The site on ClpS, the ATP-dependent Clp protease adapter protein from a Deltaproteobacteria bacterium, posed a problem of mixed chemistry. Acidic side chains on a helix, lysines in a loop and hydrophobic groups on helix and strand all lay within one footprint, and a binder that covered them had to accommodate each kind.

Target sequence: MADQTTFKPKTQTKTQLKHPKQYQVLLHNDDFTPREFVVHVLEVVFHKGQEISIQIMWQAHQHGVAVVGSYSLQEAETKVDKVHDMAQHEGYPLMFSLREL

The starting binder was a 125-residue nanobody: QVQLVESGGGLVQAGGSLRLACIASGRTISDYAMAWFRQAPGKEREFVAAISRRGYLTYYGESVKGRFTISRDNAKNTVYLQMNRLKPEDTAVYFCAASEEYDPGEINEDSVDFWGQGTQVTVSS

Computed backbone of the complex, before any changes:
């Protein structure tokens, strides 16, 4: 399995064999963002089905926070950035955060 | 190629605050995780803080947790270190660092791709 190659084998082996860390994306409840907007971004940005998006939105409402999904760091940051840009454009204080899984 | 220039160092009384800035040129820092390291006289360089490319994840050295805050403004190509409740043991040269490493928790001296020249922070009793 770990046969040496003639070109930078440790870098390629290390990158390809390492299990990437996963980060949970968390949705935080607020009193100002419309519920339909929350469901919309869960569908559009996180590709959740409508039923699951509604369940996540209600979990955040009931508990203050809900897990949206788990992603690599690069993907998680990209998705959260996009949702925050969409929310800012509409004037909503909607907040997502990350934590290491 | 990225060039990193630190500013904001100086002499401050114990208990005081300083804000360091690191301005990058050559490339946008949005492609890098950013970090601060420091080196006190006669000591090894030590990790202070790191921040992910988009700023949603931060890590701190144990001795600075709760007192220092790393932040970044990618539009200004700048990373900051807010240092509060400074102690004499915080006296050191502070270095800005950039790394292509995705995970800021994996940044160490060996994974840094670009270093700044350093700025002196001196905390007096």
């Amino acid at each position: 399995m770990a046969d040496q190659t003639t070109f930078k084998p440790k870098t390629q082996t290390k990158t390809q064999l390492k299990h990437p860390k996963q980060y949970q994306v968390l949705l935080h409840n607020d009193d100002f963002t419309p519920r339909e907007f929350v469901v919309h971004v869960l569908e559009v940005v996180f590709h959740k089905g409508q039923e699951i998006s509604i369940q996540i939105m209600w979990q955040a409402h009931q508990h203050g926070v809900a897990v949206v999904g788990s992603y690599s760091l690069q993907e998680a940051e990209t998705k959260v950035d996009k949702v925050h840009d969409m929310a800012q454009h509409e004037g909503y204080p909607l907040m997502f955060s990350l934590r290491e899984l | 190629q990225v060039q990193l220039v630190e500013s904001g160092g100086g002499l401050v009384q114990a208990g005081g605050s300083l804000r360091l800035a690191c301005i990058a040129s050559g490339r946008t820092i949005s492609d890098y995780a950013m970090a601060w390291f420091r080196q006190a006289p006669g000591k090894e360089r030590e990790f202070v803080a790191a921040i992910s490319r988009r700023g949603y994840l931060t890590y701190y050295g144990e001795s600075v947790k709760g007192r220092f805050t790393i932040s970044r403004d990618n539009a200004k190509n700048t990373v900051y270190l807010q240092m509060n409740r400074l102690k004499p043991e915080d006296t050191a040269v502070y270095f800005c660092a950039a790394s292509e490493e995705y995970d800021p928790g994996e940044i160490n001296e060996d994974s840094v791709d670009f270093w700044g020249q350093g700025t002196q922070v001196t905390v007096s009793s």

Every structure and binding effect described here was inferred by computation, and none was observed in an experiment. Residues are numbered sequentially along each chain, without an antibody numbering scheme. A script chose the swaps, all in the binder, and each mutant was built on and compared with the reference, the best design up to that point.

## Mutant 1: R54Y

With the starting design as the reference, R54Y sharply lowered predicted affinity. In CDR2, R54 had packed against the target's helix at E77 and D81, hydrogen-bonded to E77 through its backbone and formed a salt bridge with D81. The mutant could not be placed reliably on the target. Tyrosine has no positive charge to offer this acidic patch, which may explain the loss.

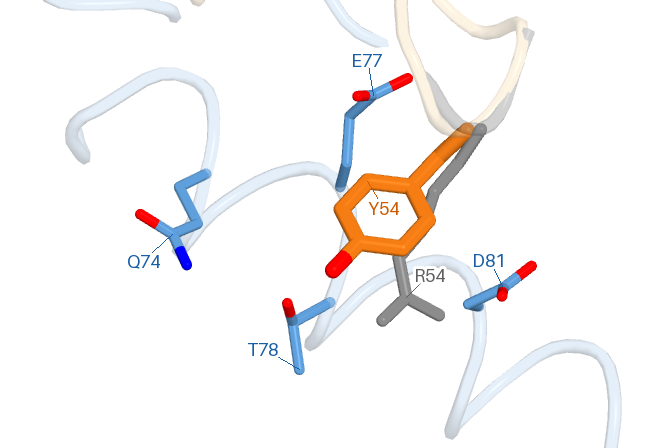
R54Y laid onto the earlier pose near target E77 and D81, with the old side chain gray, the new one orange and target residues blue. Here and below, any dashes link polar atoms that lie close in one sampled model; some don't hold up in repeat predictions, and the text doesn't count them.

## Mutant 2: G55M, Y59E, Y102R

With G55M, Y59E and Y102R together, computed affinity fell far below the reference. In CDR2, the G55 backbone had hydrogen-bonded to target E77 and Y59 to target E100, while Y102 in CDR3 had rested against target Q74. No dependable pose emerged. Methionine may have crowded a tight turn, or glutamate may have repelled the target's E100, but the swaps could not be separated.

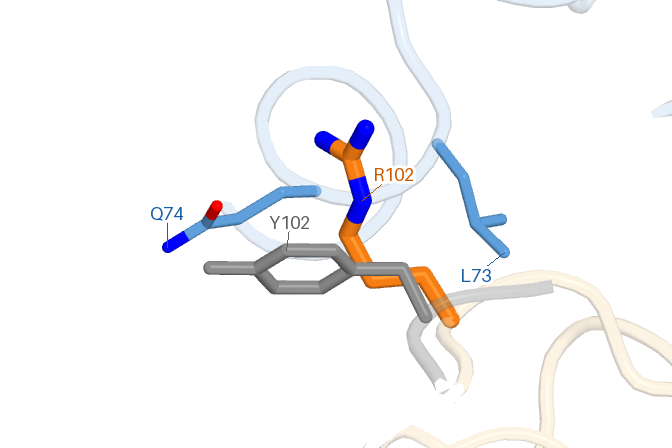
Y102R laid onto the earlier pose near target L73 and Q74.

## Mutant 3: L57V

Relative to the reference, L57V strengthened the predicted association. L57 in CDR2 had packed against target Y23 and L73, and valine kept those partners while adding L98. The pose shifted, giving binder Y59 a hydrogen bond to target Y23 and bringing binder D103 against target K21. A shorter hydrophobic side chain probably let the loop settle more snugly. This mutant became the reference.

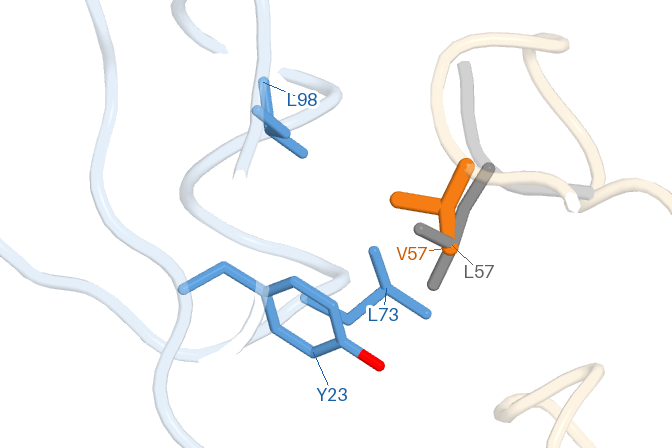
L57V beside target Y23, L73 and L98.

## Mutant 4: R53S, D103E, E106Y

The mutant combining R53S, D103E and E106Y was predicted to bind better than the reference. In CDR2, R53 had only grazed target E77, whereas serine hydrogen-bonded to it. In CDR3, D103 and E106 both gave up salt bridges with target K21. E103 kept the packing on K21 and the hydrogen bond to target Y23, and now also lay against Y23 and L73, while Y106 packed along target K18 and K21. As the pose adjusted, binder Y59 exchanged its hydrogen bond to Y23 for one to K21.

Broader packing may have outweighed the lost charge pairs, although this comparison could not credit any single swap. All three were carried forward.

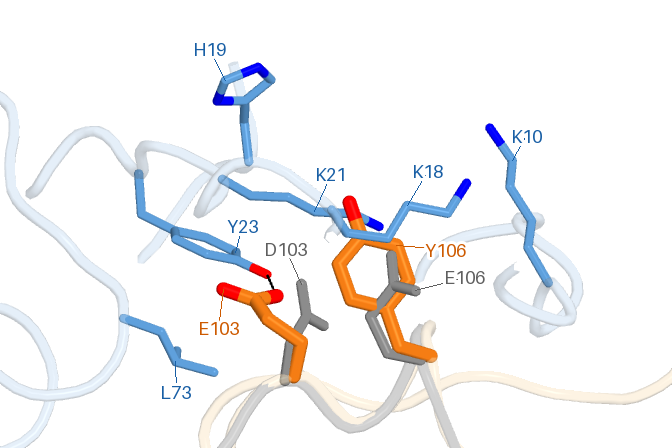
D103E and E106Y near target K18, K21, Y23 and L73, with the old binder laid onto the new pose.

## Mutant 5: S52Y

The S52Y mutant was judged far worse than the reference in modelled binding. S52 in CDR2 had hydrogen-bonded to target E77. The tyrosine instead lay against target E36, with the nanobody in a different pose. The ring was probably too large for the space that serine had occupied beside the helix.

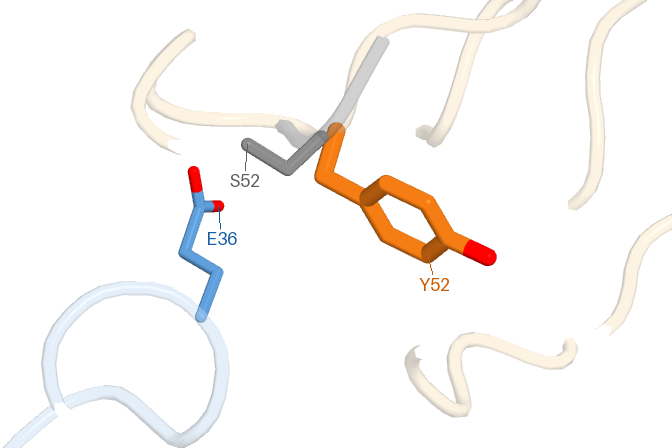
S52Y near target E36, with the old binder laid onto the new pose.

## Mutant 6: I107N

Against the reference, I107N greatly reduced predicted affinity. I107 in CDR3 had made no consistent contact with the target, yet the mutant had no reliable pose, so the contacts did not explain the result. The hydrophobic isoleucine may have supported the loop's shape in a way that polar asparagine could not.

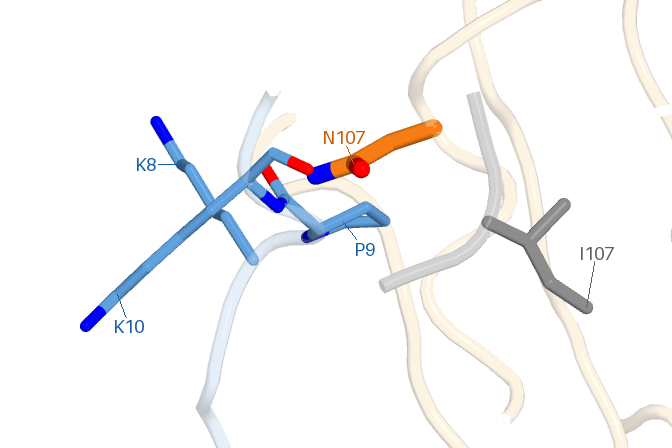
I107N laid onto the earlier pose near target K8, P9 and K10.

## Mutant 7: Y56V

In silico, the Y56V mutant's affinity declined steeply from the reference. Y56 in CDR2 had packed against target E77, V80, D81, H84 and L98, with hydrogen bonds to D81 and H84 and a backbone hydrogen bond to E77. With valine, no convincing complex was found. It presumably lacked both the ring's reach across the helix and the hydroxyl that suited the polar neighbours.

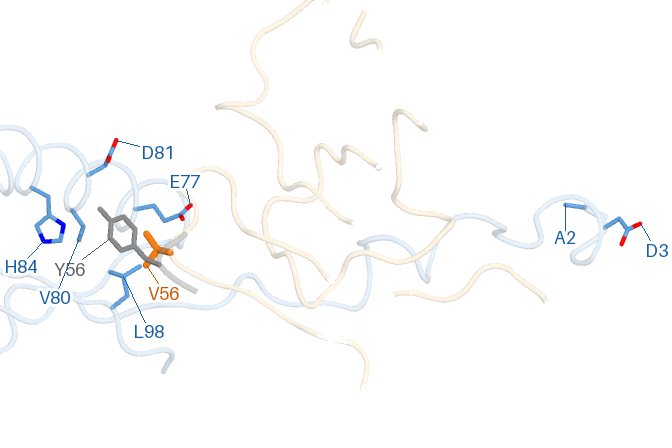
Y56V with target E77, V80, D81, H84 and L98.

## Mutant 8: R54S

R54S greatly weakened the modelled association relative to the reference. The arginine's packing on the target helix and its salt bridge with D81 were again removed, and the mutant's position on the target was uncertain. A small polar side chain had fared no better than a large aromatic one, which pointed to a need for arginine's charge and reach.

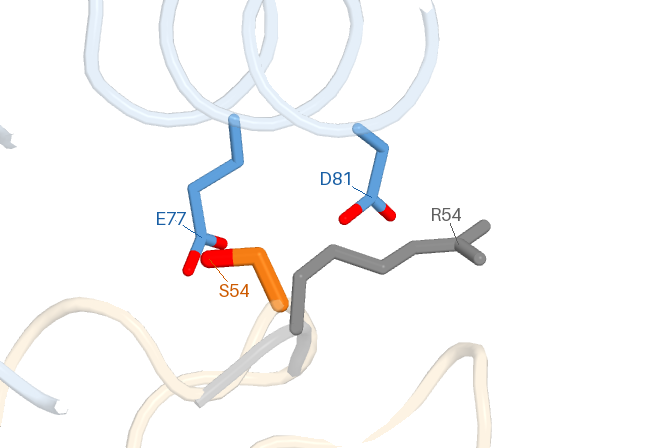
R54S laid onto the earlier pose near target E77 and D81.

## Mutant 9: S53F

According to the prediction, S53F bound much worse than the reference. Phenylalanine could not replace the serine's hydrogen bond to target E77, and no trustworthy pose was obtained. Since the position had earlier held arginine, size alone seemed an incomplete explanation. A rigid, nonpolar ring probably suited the acidic surface poorly.

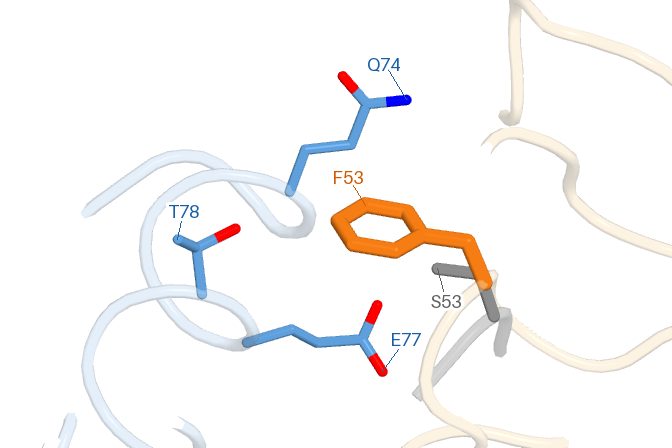
S53F near target Q74, E77 and T78.

## Mutant 10: G105E

When G105E was compared with the reference, its predicted binding was judged better. G105 in CDR3 had only brushed target K21, and glutamate formed a salt bridge with it. The new carboxylate also sat close to the like charge of target E100, and in the shifted pose binder Y59 lost its hydrogen bonds to target K21 and E100. The charge pair apparently outweighed these costs, and this mutant became the reference.

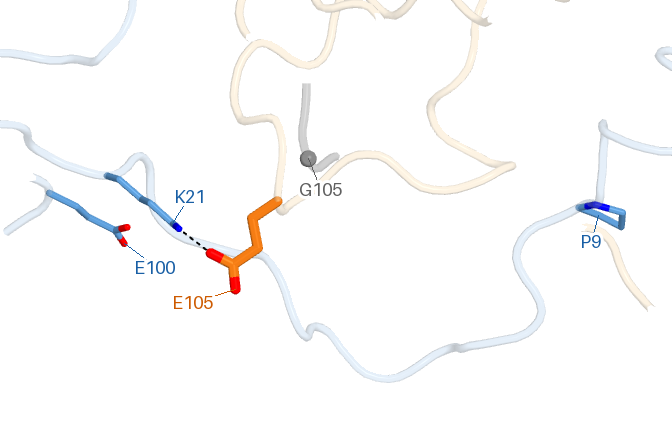
G105E near target K21 and E100.

## Mutant 11: R54V

R54V left predicted affinity far below the reference. Valine kept the backbone hydrogen bond to target E77 and packed against E77 and D81, but the salt bridge with D81 was gone. The pose moved, and binder G55 lost its backbone hydrogen bond to E77. Packing evidently could not stand in for the charge pair, consistent with the tyrosine and serine results.

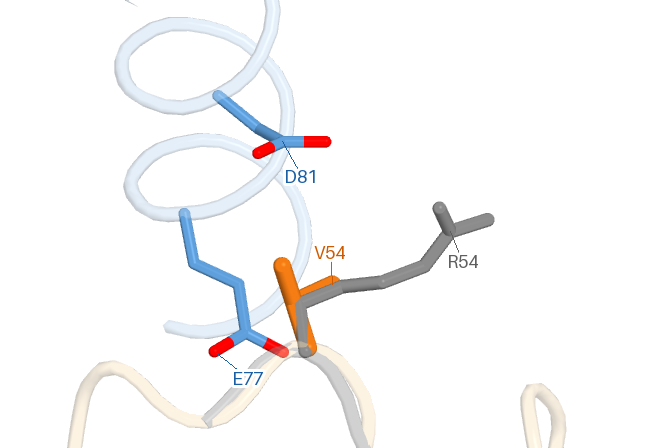
R54V beside target E77 and D81, with the old binder laid onto the new pose.

## Mutant 12: E103D

The E103D mutant's computed affinity dropped far below that of the reference. E103 had packed against target K21, Y23 and L73 and hydrogen-bonded to Y23. Aspartate formed a salt bridge with K21 and still touched L73, but lost Y23. With the accompanying shift, binder Y106 also lost a hydrogen bond that it made in the reference to the backbone of target H19. The charge was unchanged, so glutamate's extra methylene seemed to matter more than the regained salt bridge.

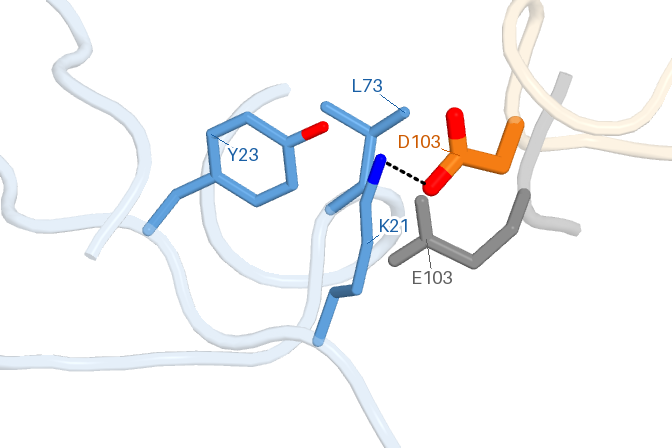
E103D beside target K21, Y23 and L73.

## Mutant 13: R54L, Y106F, D110L

Together, R54L, Y106F and D110L weakened the predicted association by a wide margin. Leucine removed the charge that paired with target D81, and phenylalanine removed the hydroxyl of Y106, which had hydrogen-bonded to the target's H19 backbone. D110 in CDR3 had no lasting target contact. The mutant could not be placed with confidence. Earlier results made R54L a plausible cause, leaving the effects of the other swaps unknown.

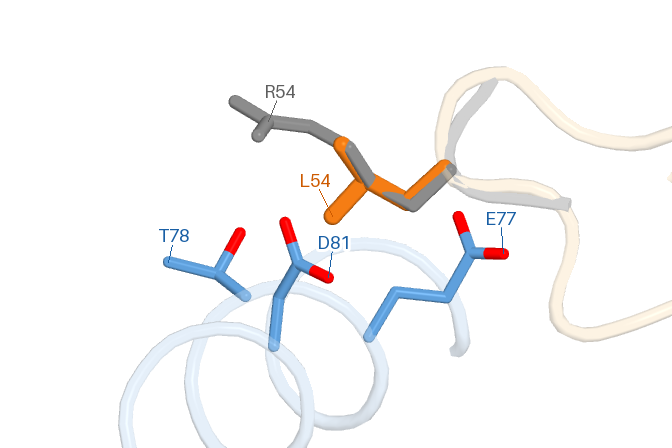
R54L laid onto the earlier pose near target E77, T78 and D81.

## Mutant 14: E103A

The E103A mutant was expected to bind far worse than the reference. Alanine made only a glancing contact with target L73 and lost K21 and Y23. The pose shifted, and binder Y106 lost its packing on target K18 and K21 along with its hydrogen bond to H19. Both shorter side chains at 103 had disturbed Y106, suggesting that glutamate helped seat this stretch of CDR3.

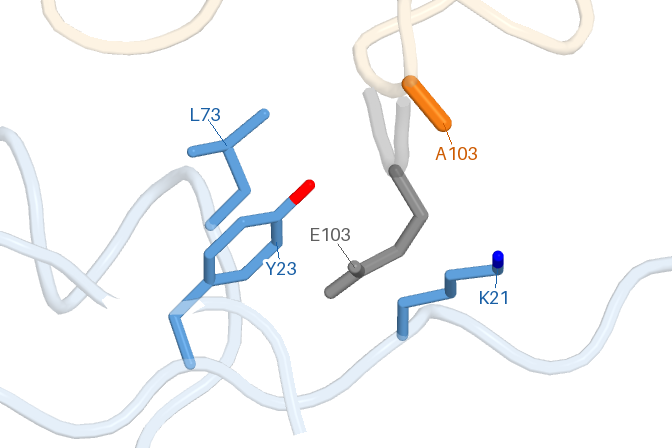
E103A near target K21, Y23 and L73.

## Mutant 15: S52R, Y106Q, E109L

The mutant carrying S52R, Y106Q and E109L was judged much worse than the reference in computed binding. It replaced the serine that hydrogen-bonded to target E77, the ring that lay along target K18 and K21, and a CDR3 glutamate without a regular target contact. No reliable pose resulted. Arginine may have been too bulky at 52, as tyrosine seemed to be, but no swap was isolated.

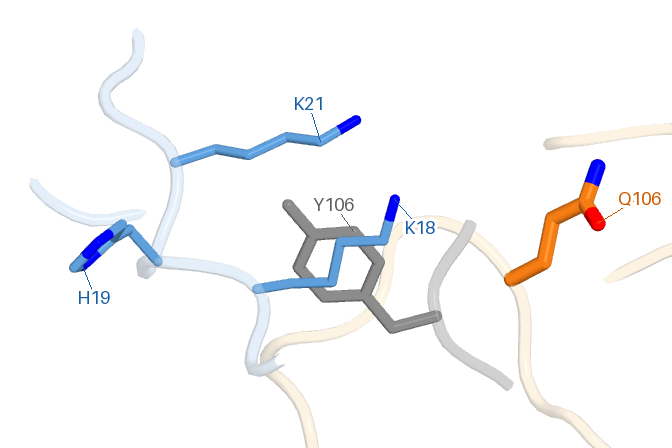
Y106Q laid onto the earlier pose near target K18, H19 and K21.

## Mutant 16: Y106E

With the reference as the baseline, Y106E lowered predicted affinity. Tyrosine had packed against target K18 and K21 and hydrogen-bonded to the H19 backbone, whereas glutamate, in a shifted pose, scarcely reached either lysine. An opposite charge might have seemed the natural partner, but lysine also has a hydrocarbon stem, and an aromatic ring probably made better use of it.

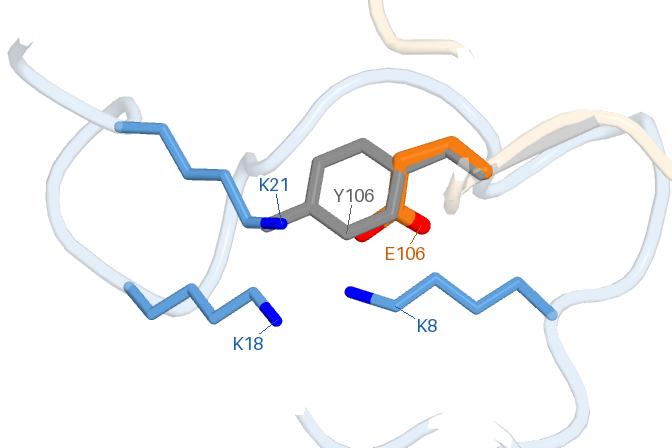
Y106E near target K18 and K21, with the old binder laid onto the new pose.

## Mutant 17: Y102P

In silico, the Y102P mutant's affinity was about on par with the reference. Y102 had by now come to rest against target L73, and proline packed against Q74 instead as the pose shifted. The position appeared not to need an aromatic ring. The swap was not carried forward.

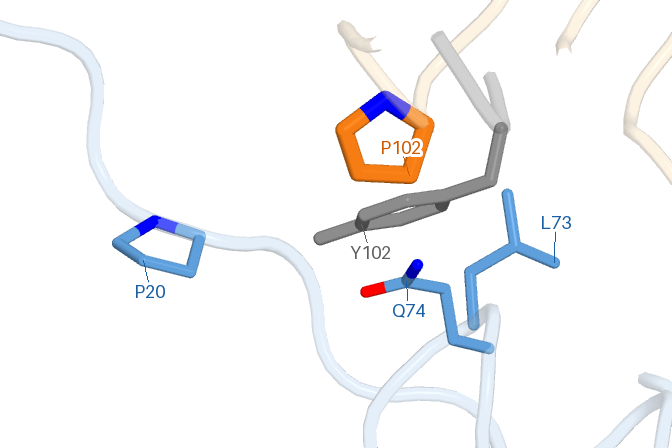
Y102P near target L73 and Q74.

## The overall best design

The best design was mutant 10, which carried R53S, L57V, D103E, G105E and E106Y. It was predicted to bind far better than the start, with moderate confidence in the modelled interface.

Final sequence: QVQLVESGGGLVQAGGSLRLACIASGRTISDYAMAWFRQAPGKEREFVAAISSRGYVTYYGESVKGRFTISRDNAKNTVYLQMNRLKPEDTAVYFCAASEEYEPEYINEDSVDFWGQGTQVTVSS

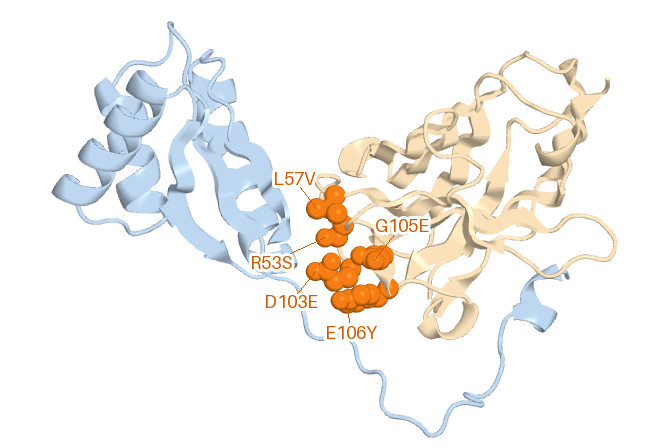
The whole final complex, with the target pale blue, the binder pale orange and the side chains that differ from the start as orange spheres.

## What the target wanted from a binder

At the target's acidic helix, the predictions favored a CDR2 that surrounded E77 with hydrogen bonds, from serines at 52 and 53 and from the backbone of 54 to 56. They favored arginine at 54 to pair with target D81, tyrosine at 56 to cover target V80 and bond to D81 and H84, and compact valine at 57 against target Y23 and L73.

Around the target's lysine loop, they favored a CDR3 that combined packing with charge. Glutamate at 103 reached target Y23, glutamate at 105 paired with K21, and tyrosine at 106 lay along K18 and K21 while bonding to the H19 backbone. Position 102 tolerated either tyrosine or proline.

The predictions argued against bulk at 52, a nonpolar ring at 53, a neutral residue at 54, and shortening 56 or 103. They also discouraged replacing I107 with asparagine, despite its lack of steady target contact, and trading packing at 103 or 106 for the prospect of another salt bridge.